# Design review: a nanobody against a tetratricopeptide repeat protein

The target was a tetratricopeptide repeat protein from Methanomicrobiales.

Target sequence: MQKKIMSISPDAQYFFRLALDAEAGENPQSVLEYFDRAIAMEPAYASAWNEKANFLDQMGELDMALVCYDRALTIDPNAAEAWFNKGLTLKKMGRDEDAVSCINRGIELAIG

Starting nanobody, numbered sequentially along the chain: EVQLVESGGGLVQAGGSLRLSCVASGITISTHVMAWYRQPPGNERDWVATIPSDGTEYADSVKGRFTVSRDNAKNTLYLQMNSLEPEDTATYYCWDTMYDIWGQGTLVTVSS

The predicted pose of the binder on its target:
């Protein structure tokens, strides 16, 4: 069977969707667990790392969000949204020069 | 310092059993989604099993033969491998998905 989108396993995609659906109202631990189950099955699931990082940022876990953005960017260095989001997190942390660098990179990739 | 250290690997005849351990230090893994991966010689890392906070998931190739468990008092994750086959030969890694930390691996060699 040939996948049209990516080589991401259907089970990993299922947990990723559960995580996204759960963000609206569930316990933050449950949301993180769903992301982690998707990632555990597919470590190269850049979208899951990026969205986990976004959620961690919303919860104030900024250091952990950076870890997850960096993983997403290791997988897909051209992910404009991950660069931009990492930059926003860095700005919240007061790391302004690093933040501008990441944001500019994200803009560069989006235009390009 | 945060570390995961695998142990228990070795040479075993086909049909035999081994139990691998993954001891965590510097972090508490009791609520983390943990995973076992393996890398056969000359190949990419393959997912073996995931241990979320509740339940377990296994790759089809190991279902019924491998069992994962954890001992939270010892901050340790286990992989019990039964009915081993030569195709199970690999370096086995544990992974903490929350912190994105991998162990250094333990080699399992299954001879005919």

All structures and binding outcomes here were computed, not measured.

## D100→E

The CDR3 edit D100→E was predicted to bind far more weakly than the starting design. D100 had rested against target W49 and formed a salt bridge with target R71. Glutamate kept the charge, yet the variant could not be placed reliably on the target, suggesting that side-chain length mattered. The starting design remained the parent.

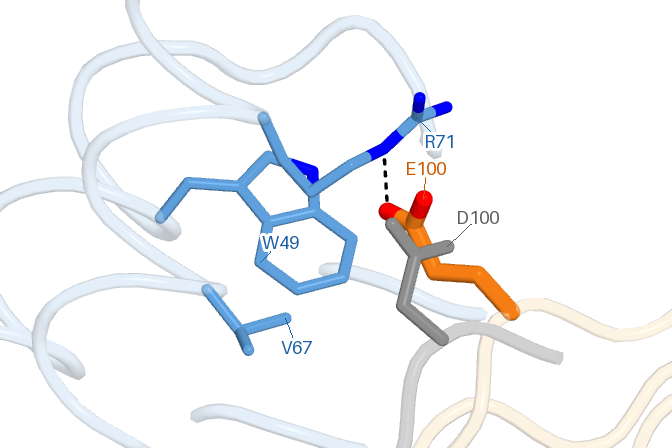
D100→E near target W49, V67 and R71, with the old side chain gray, the new one orange and target residues blue. Dashes in these pictures mark polar contacts in a single prediction; only those that persist from model to model count as bonds in the text.

## M98→Y

M98→Y, in CDR3, was computed to be favorable. Methionine had only grazed target D36, K52 and M64, whereas tyrosine packed against M64 and made a backbone hydrogen bond to K52. The rigid ring may have seated the loop better than a flexible chain could. This variant became the parent.

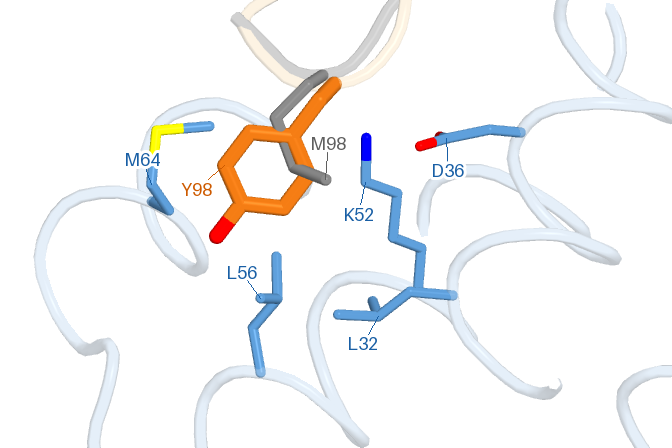
M98→Y with target L32, D36, K52, L56 and M64.

## T97→I

The neighboring CDR3 edit T97→I was expected to enhance affinity. Isoleucine preserved threonine's packing against target D36 and A40 and its backbone hydrogen bond to target K52, and also reached target I39. Trading a hydroxyl for more hydrocarbon probably suited this nonpolar patch of helix. The edit was carried forward.

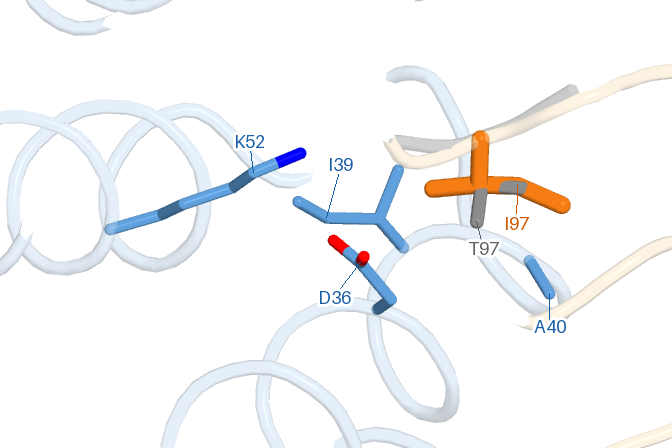
T97→I with target D36, I39, A40 and K52.

## S53→Y

The calculation strongly disfavored S53→Y in CDR2. Serine had hydrogen-bonded to target E33 through both backbone and side chain. Tyrosine lost those bonds, instead lying against target Q29 and E33 and hydrogen-bonding to Q29. The new contacts apparently could not replace the close polar fit to E33.

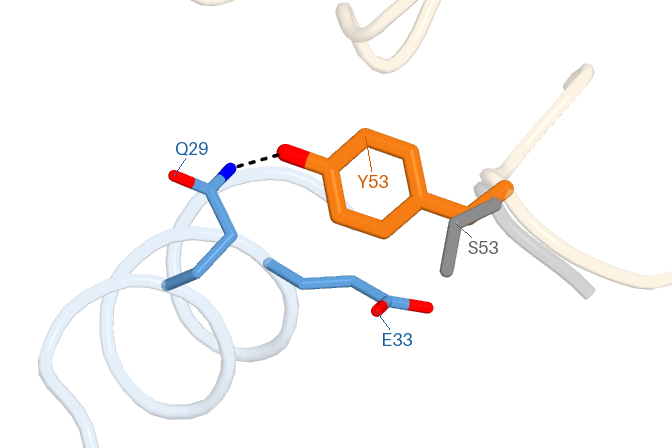
S53→Y beside target Q29 and E33.

## P52→D

With P52→D in CDR2, the nanobody was predicted to bind more weakly. Proline had packed against target E33 and R37. Aspartate stayed against R37 and formed a salt bridge with it, but also brought a negative charge close to E33. That repulsion may have outweighed the attraction.

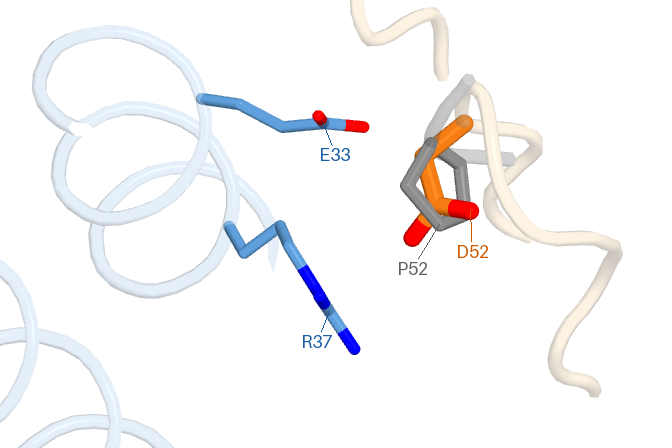
P52→D with target E33 and R37.

## S53→T

S53→T left predicted affinity essentially unchanged. Threonine reproduced serine's hydrogen bonds to target E33 and added some packing against it. A hydroxyl close to the backbone seemed to be the useful feature, with the extra methyl merely tolerated. The parent kept S53.

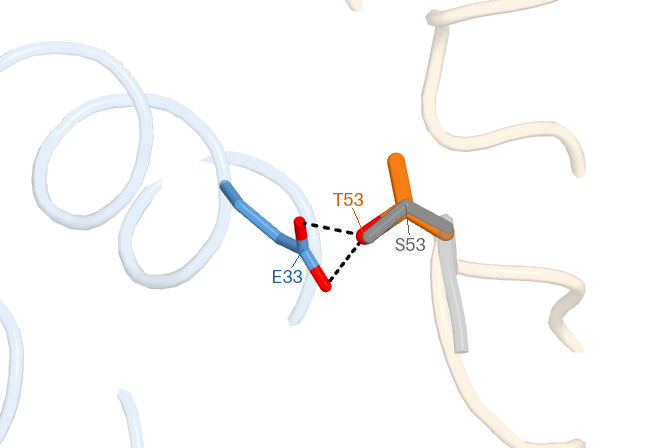
S53→T beside target E33.

## W95→S

W95→S, in CDR3, was expected to reduce affinity sharply. Tryptophan had covered a largely nonpolar surface formed by target I39, A40, P43 and W49. With serine, no dependable binding arrangement emerged, perhaps because a small polar side chain was a poor match for these surroundings.

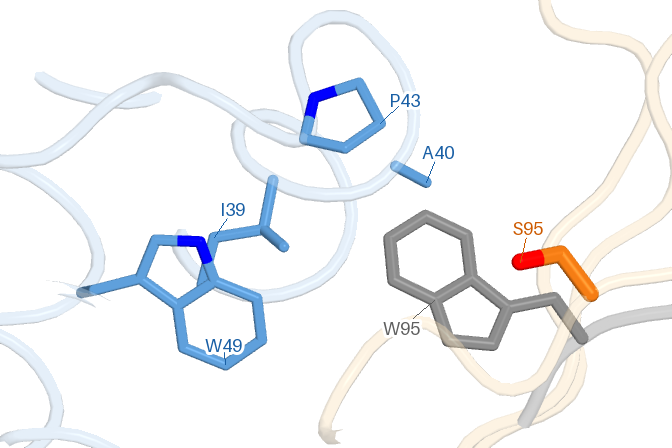
W95→S with target I39, A40, P43 and W49.

## P52→I

P52→I was computed to be unfavorable. Isoleucine kept proline's contact with target R37 but not with target E33. Elsewhere, binder V33 lost its packing against R37, and binder T50 its packing against target A40. The larger, branched side chain may have pushed these neighbors away from the helix.

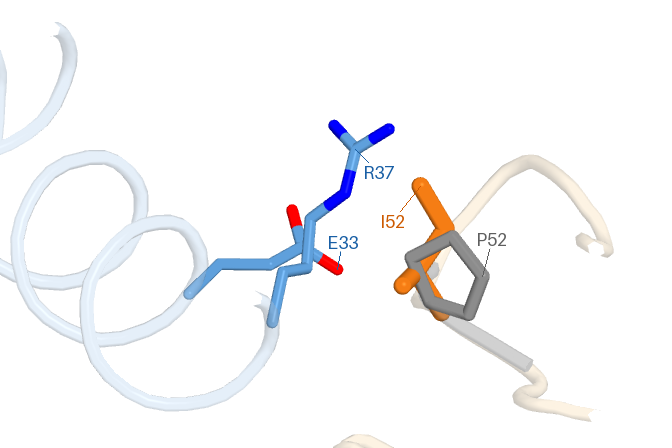
P52→I near target E33 and R37.

## P52→A and W95→V

The variant combining P52→A and W95→V was predicted to bind more tightly. Alanine retained only target R37 of proline's partners, and valine made no consistent target contact in place of tryptophan's broad coverage. Binder framework residues Y37 and W47 gained packing against target A40. However, binder I97 lost its backbone hydrogen bond to target K52, and binder D54 came near the like charge of target E33.

Smaller side chains may have let the framework settle closer, but the contacts did not clearly explain the gain, and neither edit could be credited alone. Both passed into the new parent.

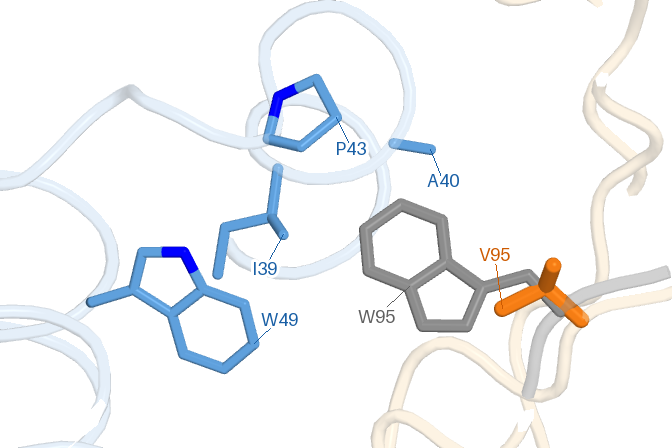
W95→V with target I39, A40, P43 and W49.

## T31→I and D54→T

Together, T31→I in CDR1 and D54→T in CDR2 were strongly disfavored by the calculation. T31 had made a backbone hydrogen bond to target Q29, while D54, though close to target E33, had formed a salt bridge with target R37. The variant yielded no trustworthy complex. Losing the salt bridge was a plausible cause, but the edits' effects could not be separated.

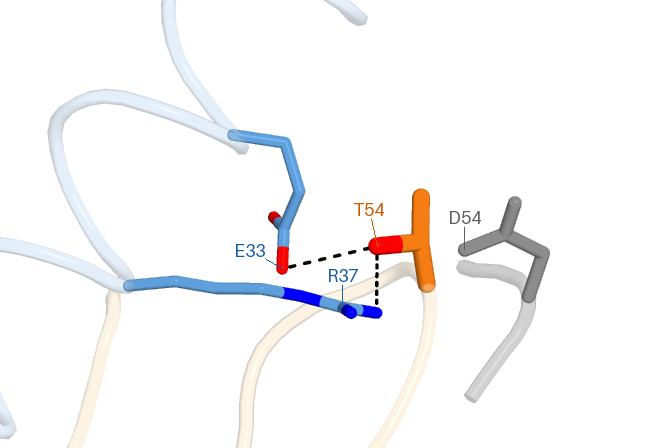
D54→T near target E33 and R37.

## A52→H

A52→H was expected to reduce affinity. Alanine had touched only target R37, whereas histidine packed against both target E33 and R37 and hydrogen-bonded to the arginine. These added contacts did not explain the loss, although limited room at this position would also fit the aspartate and isoleucine results.

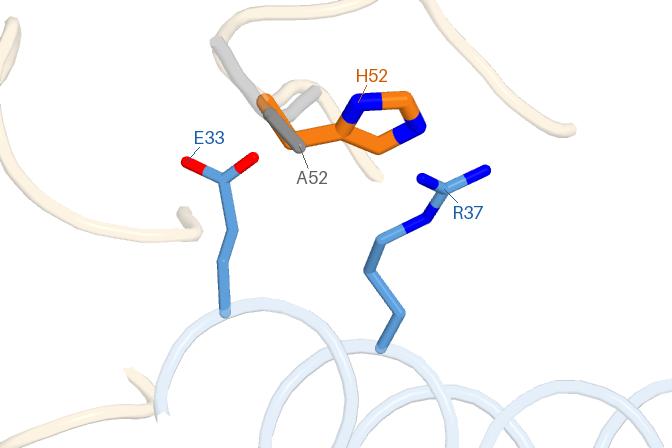
A52→H with target E33 and R37.

## S53→F

The S53→F variant was predicted to bind much more weakly. Phenylalanine lacked the hydroxyl that serine had offered target E33, and the nanobody's placement became uncertain. As with tyrosine, an aromatic ring seemed ill suited to this close polar contact.

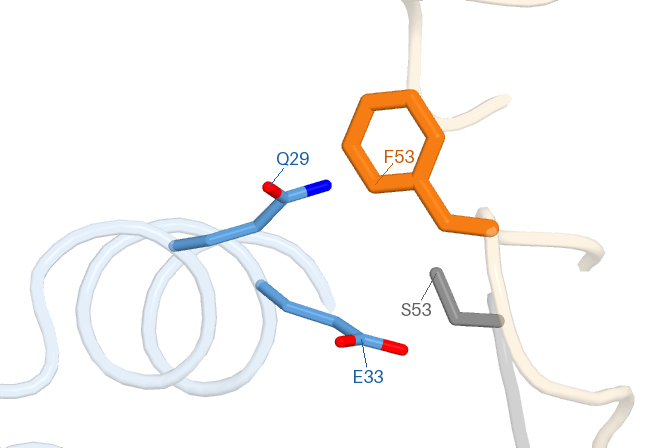
S53→F beside target Q29 and E33.

## Y98→W

Y98→W was computed to be highly unfavorable. In the parent, Y98 lay against target L32, L56 and M64 and made a backbone hydrogen bond to target K52. Tryptophan touched all of these residues but lost the hydrogen bond. Its larger ring may have displaced the loop's backbone.

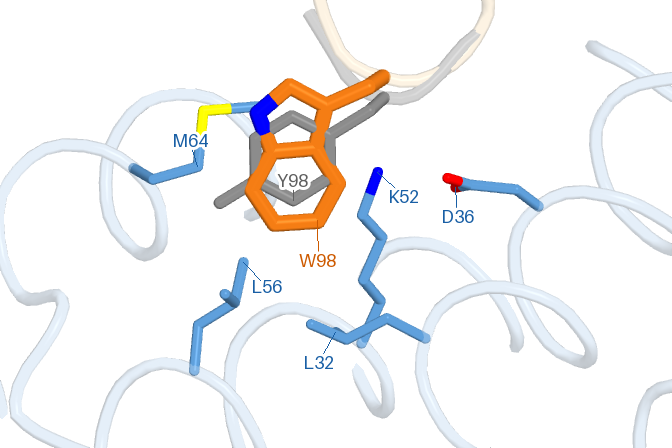
Y98→W with target L32, D36, K52, L56 and M64.

## S53→G

S53→G was expected to reduce affinity greatly. Glycine removed the hydroxyl that had bonded to target E33 and probably loosened CDR2, and no reliable bound structure was obtained. Small size alone therefore appeared insufficient here.

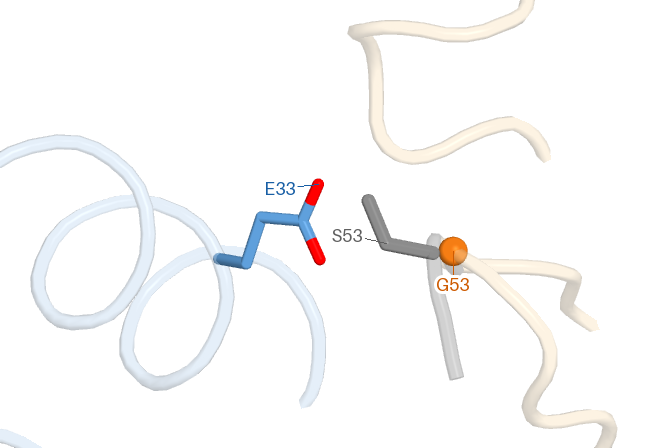
S53→G, laid onto the parent's pose, beside target E33.

## I97→T

The reversion I97→T was disfavored by the calculation. Threonine kept contact with target D36 and regained the backbone hydrogen bond to target K52, but gave up isoleucine's packing against target I39 and A40. Nonpolar coverage seemed worth more here than that bond, and the parent kept I97.

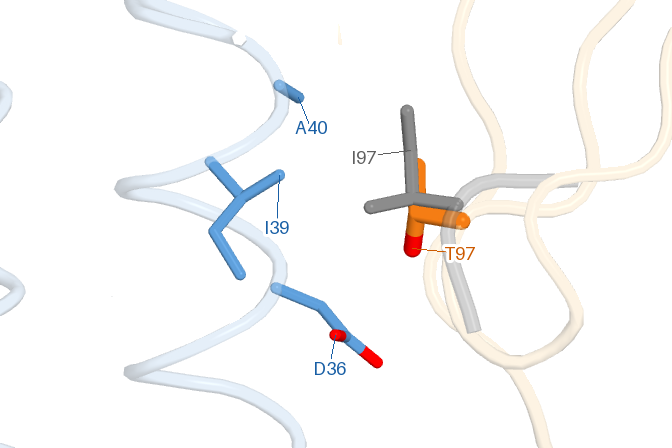
I97→T with target D36, I39 and A40.

## V33→Y and T56→I

The variant carrying V33→Y in CDR1 and T56→I in CDR2 was predicted to bind far more weakly. V33 had nestled against target E33, D36 and R37, while T56 had only brushed R37. No convincing complex emerged for the variant. Crowding by tyrosine was a reasonable suspicion, but neither edit was tried alone.

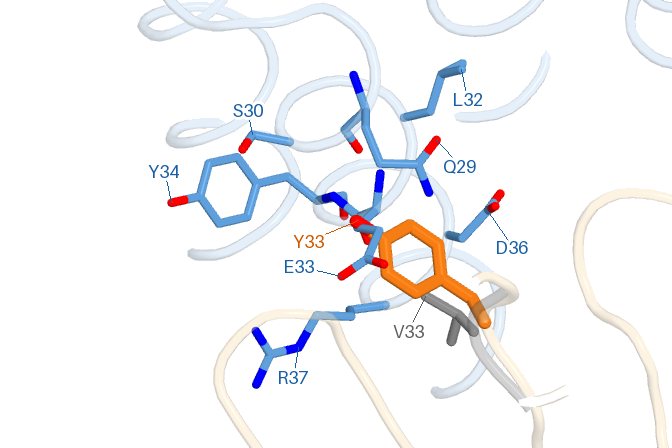
V33→Y, laid onto the parent's pose, with target residues including E33, D36 and R37.

## The final design

The best design carried P52→A, W95→V, T97→I and M98→Y. It was predicted to bind far more tightly than the starting nanobody, and its interface was modelled with confidence.

Final sequence: EVQLVESGGGLVQAGGSLRLSCVASGITISTHVMAWYRQPPGNERDWVATIASDGTEYADSVKGRFTVSRDNAKNTLYLQMNSLEPEDTATYYCVDIYYDIWGQGTLVTVSS

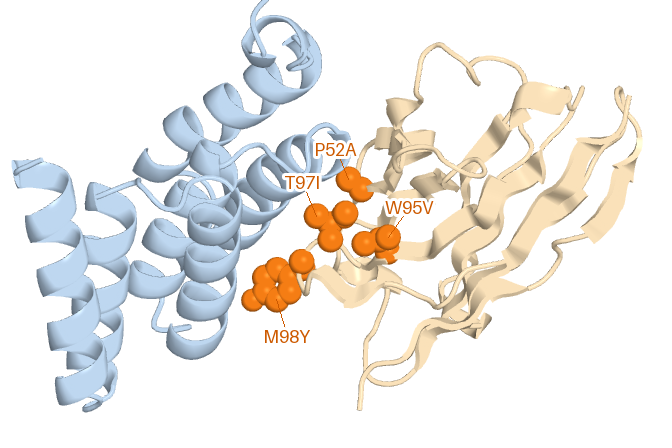
The final complex, with the target pale blue, the binder pale orange and side chains that differ from the start as orange spheres.

## What this target wants from a binder

The predictions favored a binder covering the target's helical surface from Q29 to M41. In CDR3, they preferred nonpolar I97 against target I39 and A40, and Y98, which combined packing on target L32, L56 and M64 with a backbone hydrogen bond to target K52. Facing target R71, the short acid D100 was favored over glutamate.

Around target E33 and R37, the calculation preferred serine or threonine at binder position 53 and a compact residue at 52. Binder V33 packed there, D54 and E57 formed salt bridges with target R37, and framework Y37 and W47 covered target A40, though none of these was edited alone. Valine at binder position 95 was favored together with A52 and was untested without it.

The predictions argued against aromatics or glycine at binder position 53, aspartate or bulky residues at 52, serine at 95, threonine at 97 and tryptophan at 98. Added contacts were no guarantee of better predicted affinity, particularly when they came with extra bulk in CDR2.